User: The target is an HTH cro/C1-type domain-containing protein.

Target sequence: MATNGMRPIHPGEILRDEFLMEFDISPAALARALKVSAPTVNDIVREQRGISADMAIRLGRYFDTSAQFWMNLQSEYSLATAYAANGKQIEHEIEPLLAHG

Starting antibody Fv: VH: QVQLEQSGAEVKKPGSSVKVSCKASGPNIDLAILSWVRQAPGQGLEWMGRIILKNGKTNYAQKFQGRVTFTADKSTATSYMELRSLKSEDTAVYYCARILPFSSDGAMHVWGLGTTVTVSS VL: DIVMTQSPLSLPVIPGEPASISCRSSQSLLLFYGYNALDWYLQKPGQSPQLLIYLASNRASGVPDRFSGSGSGTDFTLTISRVEAEDVGVYYCLQGFSKESYTFGGGTKLEIK

This is the structural model for those sequences.
């Protein structure tokens, strides 16, 4: 089997590894800074919750990124996961508008 | 808006050390990552390394490993670059520059004015 | 370390005409999600460098839209659609693939004829 390293990457992995660990910020400290509940942040870093638009705005403000950066990460993850789980089934179920009549 | 203020010009003898400061100001300074870049007269830009002000974590370019030390004083938002065992080829302008925390590419969005270090016997 | 090769070394241009500067890396700069870790800087005479383009194609704040970046993997191009007199200086690419080893290209000097 050829392994090409193209696994879906949850935004929580990026938040945890590139932001929290890099800057020695605990999930609890982040929750306080973002004024959200600790379970909200913990679930994201455990990859059990996606990043909502509200959270993207908060993360963007705190980390001096764009909110769009976080939404792009979430969008890419959601799409990759959906394709892996259901892509072929959906392609079988849905007829393209301009195909064949 | 982030601003970077560097210390003044230095004249040094071969074999000595130099310590250049870079004070950062502006919003979100706790998350500042500073890069150090030098430019010898008539030459191109040379990346020396980076430091996170909050925790002092560093990455040094291999060429400077063992000769350079970056430090940070987070109470004053200041980084220091110390280059040891100076040689004449270390004569250069030394810049500090701010990397945005989420710049996966290390893009340097804000630059100091540079500090000229002259090494002569 | 990743070697960065810029061309041309010197680029004389007539004002109002387009210009292109090439940057090649010795290995792919492609990060996850399709981002390329390649930046472009301009150093005007007597000034500090300033960022023009980051992640291969994104203009930095305040950079005129006549500047654009393109390319992926190992081959990258900075394009100036209509060169103005204020664009003179030395252009550098930077690879930022790993925080442990950033590398500048050798530079391209843009001059107005």
């Amino acid at each position: 089997m050829a392994t090409n390293g193209m696994r879906p990457i949850h935004p929580g992995e990026i938040l945890r590894d590139e932001f929290l660990m890099e800057f020695d910020i605990s999930p609890a400290a982040l929750a306080r800074a973002l004024k959200v509940s600790a379970p909200t942040v913990n679930d994201i870093v455990r990859e059990q919750r996606g990043i909502s638009a509200d959270m993207a705005i908060r993360l963007g403000r705190y980390f001096d990124t764009s909110a769009q950066f976080w939404m792009n990460l979430q969008s890419e993850y959601s799409l990759a996961t959906a394709y892996a789980a259901n892509g072929k089934q959906i392609e079988h179920e849905i007829e393209p508008l301009l195909a064949h009549g | 808006q982030v601003q970077l203020e560097q210390s003044g010009a230095e004249v040094k003898k071969p074999g000595s050390s130099v310590k250049v400061s870079c004070k950062a100001s502006g919003p979100n300074i706790d998350l500042a990552i500073l890069s150090w870049v030098r430019q010898a007269p008539g030459q191109g830009l040379e990346w020396m390394g980076r430091i996170i002000l909050k925790n002092g974590k560093t990455n040094y370019a291999q060429k400077f490993q063992g000769r350079v030390t970056f430090t940070a004083d987070k109470s004053t938002a200041t980084s220091y670059m110390e280059l040891r065992s100076l040689k004449s080829e270390d004569t250069a302008v030394y810049y500090c520059a701010r990397i945005l925390p989420f710049s996966s590419d290390g893009a340097m969005h804000v630059w100091g004015l540079g500090t000229t270090v002259t090494v002569s016997s | 370390d990743i070697v960065m090769t810029q061309s041309p070394l010197s680029l004389p241009v007539i004002p109002g005409e387009p210009a292109s500067i090439s940057c090649r890396s010795s290995q792919s700069l492609l990060l996850f999600y399709g981002y390329n870790a390649l930046d472009w800087y301009l150093q005007k005479p007597g000034q500090s460098p300033q960022l023009l383009i980051y992640l291969a194609s994104n203009r930095a704040s305040g950079v005129p839209d006549r500047f654009s970046g393109s390319g992926s993997g190992t081959d990258f191009t900075l394009t100036i659609s209509r060169v103005e007199a204020e664009d003179v200086g030395v252009y550098y690419c930077l690879q930022g693939f790993s925080k442990e080893s950033y590398t500048f290209g050798g530079g391209t000097k843009l001059e107005i004829k």

All structures and binding effects here are computed predictions, with no experimental measurement behind them.

Each chain is numbered sequentially, with H: and L: marking the antibody's heavy and light chains and target residues left unprefixed. In CDR-H1, H:Leu31 packs against Phe23, Tyr62 and Phe63. What does H:Leu31→Gly do?

Model: The variant is less likely to bind, by the model, so the starting design remains the reference. No reliable pose emerges. Glycine probably leaves this aromatic patch uncovered and may also loosen the loop.

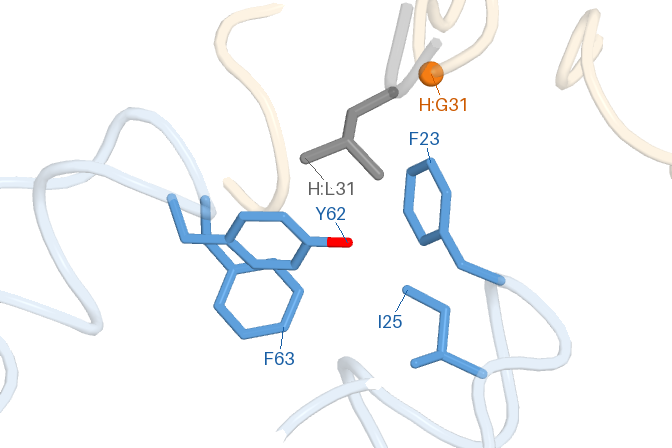
H:Leu31→Gly beside Phe23, Tyr62 and Phe63, with the old side chain gray, the new one orange and target residues blue. Here and below, any dashes link polar atoms that lie close in one sampled model; the discussion ignores those that don't recur across predictions.

User: L:Phe32, in CDR-L1, rests on Ile9 and Ile14. What about L:Phe32→Leu?

Model: Predicted affinity is essentially unchanged, and the reference stays. Leucine keeps Ile9 and trades Ile14 for Met6, suggesting that this nonpolar surface does not require a ring.

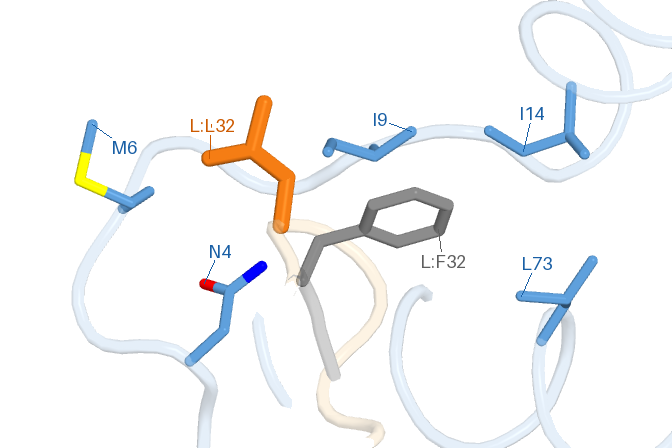
L:Phe32→Leu near Met6, Ile9 and Ile14.

User: In the same loop, L:Tyr35 only grazes Asn72. How does L:Tyr35→Phe fare?

Model: It is predicted to be tolerated, though it does not displace the reference. Phenylalanine brushes Phe69 and Asn72, while L:Tyr33 loses its packing on Ile9. The hydroxyl appears to contribute little in this design.

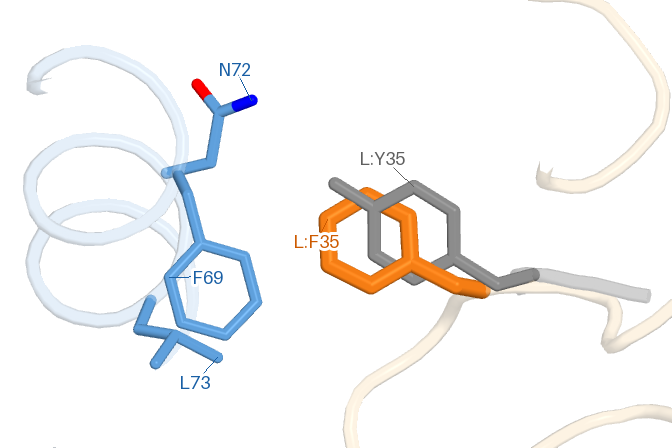
L:Tyr35→Phe near Phe69, Asn72 and Leu73.

User: H:Asn55, in CDR-H2, hydrogen-bonds to Asp24 and the backbone of Glu22. What happens with H:Asn55→Ser?

Model: Predicted affinity falls, and the substitution is dropped. The binding arrangement is uncertain, but serine may be too short to bridge the partners that the amide reaches.

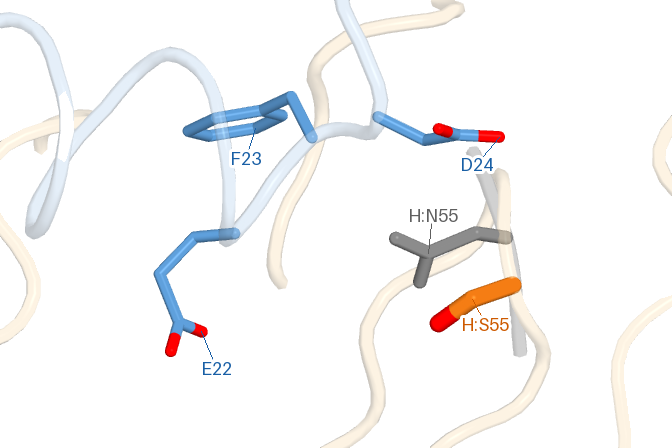
H:Asn55→Ser beside Glu22, Phe23 and Asp24.

User: H:Asn28 in CDR-H1 lightly touches Arg61, Tyr62 and Asp64, H:Ile52 in CDR-H2 packs on Glu22 and Phe23, and H:Leu100 in CDR-H3 has no stable contact. What if H:Asn28→Gln, H:Ile52→Pro and H:Leu100→Asn are combined?

Model: This variant is a poorer predicted binder than the reference and is set aside. The model cannot place it with confidence. Proline could disrupt the packing on Phe23, but this variant cannot separate the three effects.

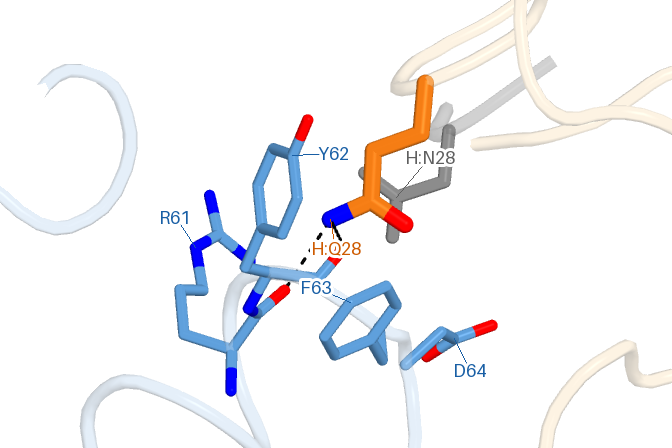
H:Asn28→Gln near Arg61, Tyr62 and Asp64.

User: L:Lys99, in CDR-L3, lies against Glu22 and forms a salt bridge with it. What does L:Lys99→Asn do?

Model: Predicted affinity holds about level, so the reference keeps its lysine. Asparagine makes only glancing contact with Glu22. Meanwhile, H:Lys57 leaves Asp24 and the Met21 backbone to pair with Glu22, which may compensate. H:Arg50 also supplies a positive charge there.

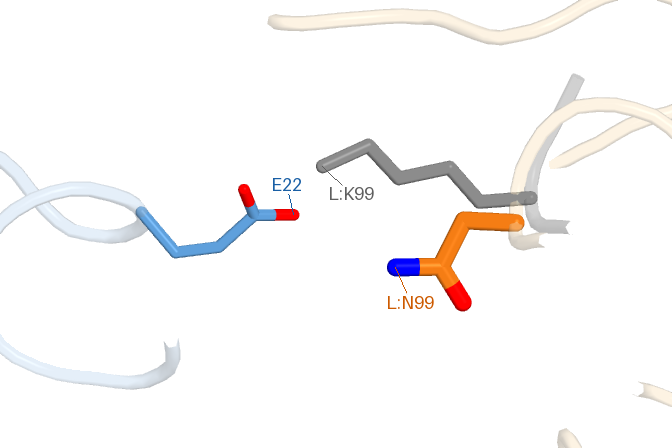
L:Lys99→Asn beside Glu22.

User: H:Lys54 in CDR-H2 hydrogen-bonds to the Phe23 backbone, H:Phe102 in CDR-H3 packs on Phe19 and Thr65, and L:Phe32 covers Ile9 and Ile14. What about H:Lys54→Leu, H:Phe102→Tyr and L:Phe32→Asn together?

Model: Predicted affinity is lower, and none is kept. There is no dependable structure to inspect. Losing lysine's hydrogen-bonding group or adding polar groups against nonpolar surfaces could each contribute.

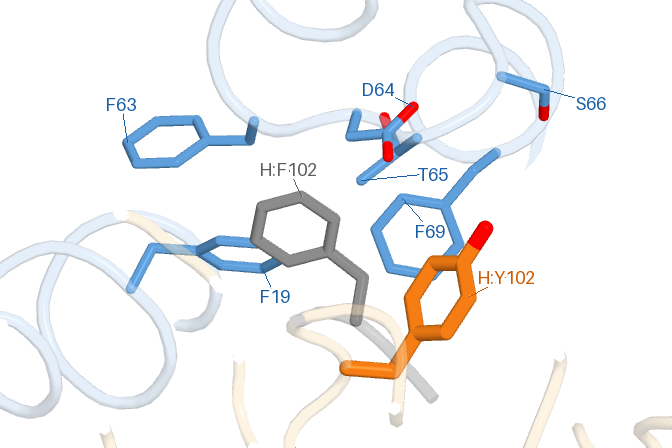
H:Phe102→Tyr near Phe19, Thr65 and Phe69.

User: H:Lys57, in CDR-H2, makes a salt bridge with Asp24 and a hydrogen bond to the Met21 backbone. How does H:Lys57→Gln fare?

Model: It is predicted to be damaging, so lysine stays. The pose is unresolved. Glutamine can still donate hydrogen bonds, which suggests that this acidic stretch favors the positive charge or lysine's longer reach.

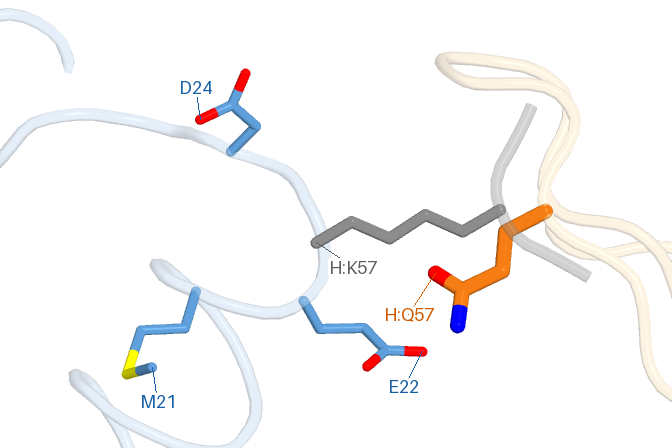
H:Lys57→Gln near Met21, Glu22 and Asp24.

User: What does H:Ile52→Pro do alone, replacing the side chain that packs on Glu22 and Phe23?

Model: The variant is far less likely to bind, by the model, and is discarded. No trustworthy pose is found. Proline probably sacrifices that packing and, with its constrained backbone and missing amide hydrogen, may distort CDR-H2. It could account for the earlier triple variant's decline, although why that decline is smaller is unclear.

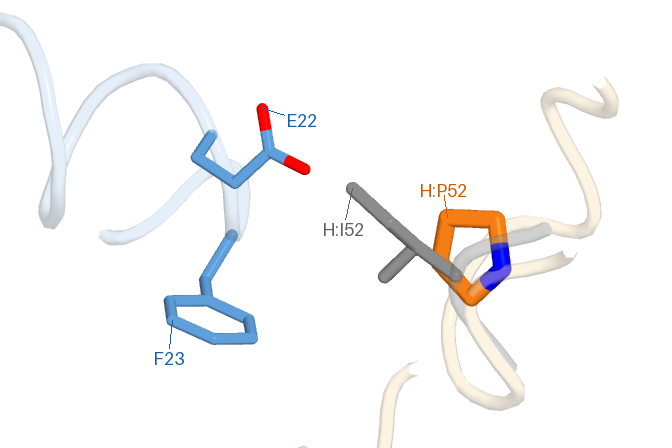
H:Ile52→Pro beside Glu22 and Phe23.

User: H:Leu31 meets Phe23, Tyr62 and Phe63, H:Lys54 bonds to the Phe23 backbone, and H:Phe102 meets Phe19 and Thr65. What follows from H:Leu31→Asp, H:Lys54→Gly and H:Phe102→Pro?

Model: Predicted affinity falls sharply, and the reference is retained. The complex cannot be modelled reliably. A charge against aromatic rings, lost side-chain contacts and altered loop shapes are all plausible causes, with none isolated.

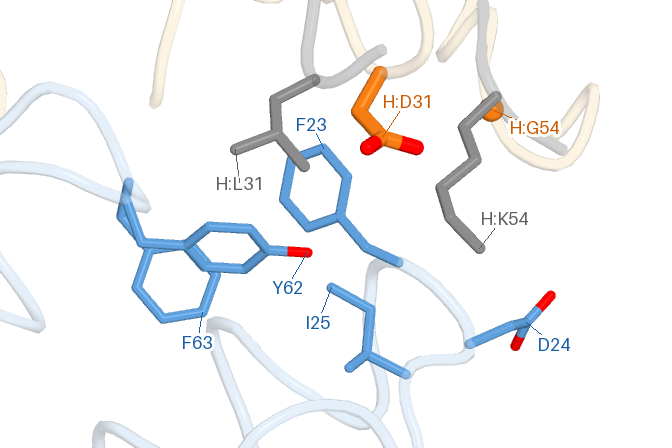
H:Leu31→Asp and H:Lys54→Gly near Phe23, Asp24, Tyr62 and Phe63, with the variant laid onto the earlier design's pose.

User: Take H:Leu31 and H:Phe102 again, with those same contacts, plus L:Phe32 on Ile9 and Ile14. What about H:Leu31→Asn, H:Phe102→Gln and L:Phe32→Tyr?

Model: The combination is predicted to be tolerated, with no clear gain, so it is not carried forward. H:Asn31 hydrogen-bonds to the Tyr62 backbone, and H:Gln102 packs on Thr65 and Phe69. L:Tyr32 keeps both isoleucines, hydrogen-bonds to Glu18 and bonds through its backbone to Asn4. L:Tyr35 also gains a hydrogen bond to Asn72 and packing on Leu73. These additions may offset the lost packing, so neither heavy-chain position strictly needs a hydrophobic residue in this setting.

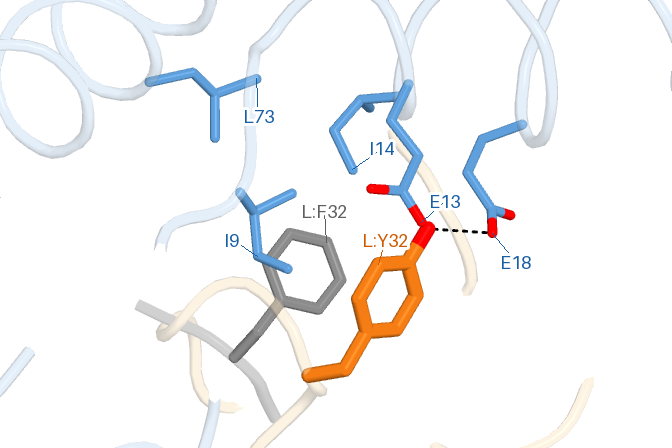
L:Phe32→Tyr near Ile9, Ile14 and Glu18.

User: Returning to H:Lys57 and its bonds to Asp24 and the Met21 backbone, what does H:Lys57→Met do?

Model: This gives a poorer predicted binder, which is not adopted. Its placement is uncertain. Methionine is long and flexible but uncharged, so together with glutamine it points to charge as the likely requirement.

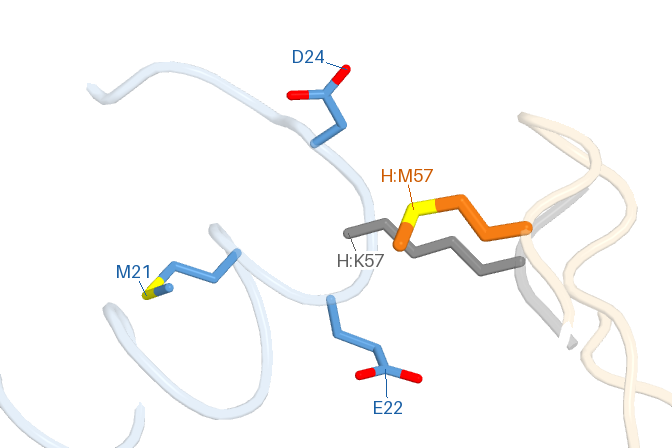
H:Lys57→Met near Met21, Glu22 and Asp24.

User: H:Met108, in CDR-H3, has no consistent contact with the target. What about H:Met108→Asn?

Model: Predicted affinity rises greatly, and this variant becomes the reference. Asparagine packs against Asp64 and hydrogen-bonds to it. Elsewhere, H:Lys54 gains packing on Phe23, H:Phe102 shifts from Thr65 to Glu18, and L:Phe32 reaches Leu73. The amide probably anchors CDR-H3 to this polar target loop and helps neighboring contacts settle.

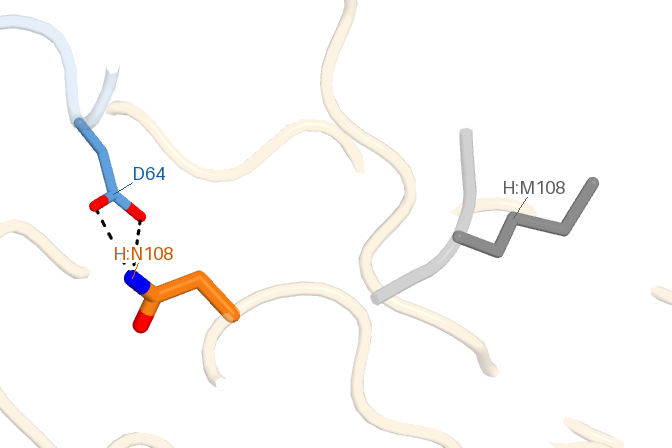
H:Met108→Asn beside Asp64, with the old binder laid onto the new pose.

User: Next door, H:Ala107 also lacks a stable contact. How does H:Ala107→Ser fare?

Model: Predicted affinity is about the same as the new reference's, so alanine remains. Serine makes no lasting contact either, and its hydroxyl presumably has no target partner within reach.

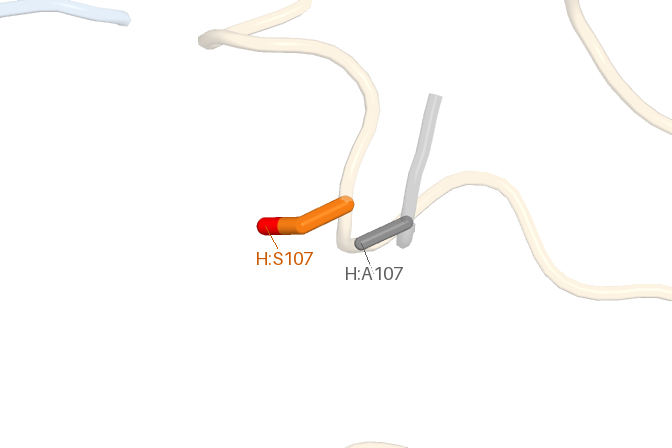
H:Ala107→Ser, with no target residue close enough to be drawn.

User: H:Ile29 in CDR-H1 and L:Gly96 in CDR-L3 make no regular target contact, while H:Leu100 now skims Asp64. What do H:Ile29→Val, H:Leu100→Phe and L:Gly96→Thr do together?

Model: They are predicted to be advantageous, and all three enter the reference. H:Phe100 packs on Phe19 and Phe23, while H:Val29 and L:Thr96 still do not engage the target. H:Leu31 picks up packing on Phe63 relative to the previous reference, and H:Lys54 loses its packing on Phe23. A ring joining the aromatic patch is a plausible explanation, but the other substitutions could help by shaping their loops.

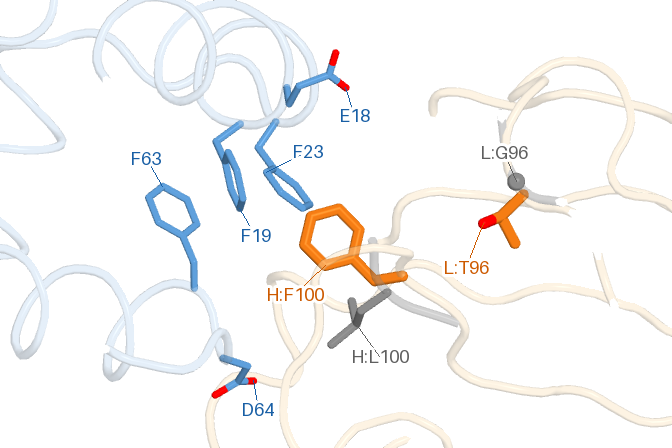
H:Leu100→Phe and L:Gly96→Thr, with target residues Phe19, Phe23 and Asp64.

User: Which design is best overall, and what does this target want from a binder?

Model: The best carries H:Ile29→Val, H:Leu100→Phe, H:Met108→Asn and L:Gly96→Thr. It is a far better predicted binder than the starting design, with a confidently modelled interface.

Final sequence: VH: QVQLEQSGAEVKKPGSSVKVSCKASGPNVDLAILSWVRQAPGQGLEWMGRIILKNGKTNYAQKFQGRVTFTADKSTATSYMELRSLKSEDTAVYYCARIFPFSSDGANHVWGLGTTVTVSS VL: DIVMTQSPLSLPVIPGEPASISCRSSQSLLLFYGYNALDWYLQKPGQSPQLLIYLASNRASGVPDRFSGSGSGTDFTLTISRVEAEDVGVYYCLQTFSKESYTFGGGTKLEIK

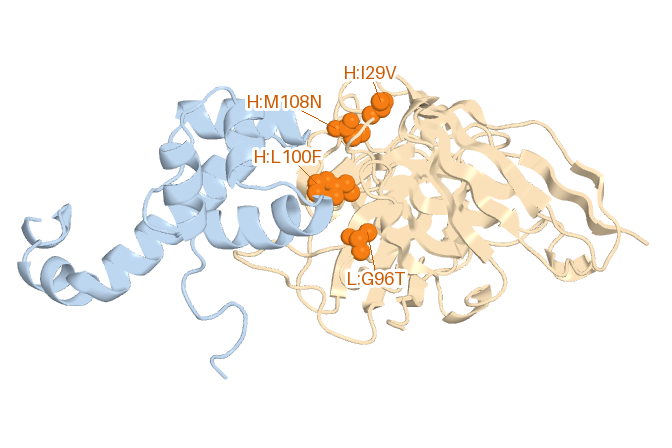
The final complex, with the target pale blue, the binder pale orange and side chains that differ from the start as orange spheres.

The predictions favor nonpolar cover for the aromatic patch on the target's helices. H:Leu31, H:Ile33, H:Ile52 and H:Phe100 gather around Phe23, and H:Phe100 and H:Phe102 meet Phe19.

They also favor polar partners for the acidic residues. H:Arg50, H:Lys57 and L:Lys99 pair with Glu22 in the final design, H:Asn55 bonds to Asp24, and H:Lys54 bonds to the Phe23 backbone. At Asp64, H:Asn108 brings the clearest predicted gain from a single substitution, joined in the final model by a salt bridge from H:Arg98 and a backbone hydrogen bond from H:Ser104.

The light chain appears more forgiving. L:Phe32, L:Tyr33 and L:Tyr35 cover Ile9, Ile14, Phe69 and Leu73 between them, yet L:Phe32→Leu, L:Tyr35→Phe and L:Lys99→Asn are each predicted to be tolerated. The predictions argue against glycine at H:31, serine at H:55, an uncharged side chain at H:57 and, most strongly, proline at H:52.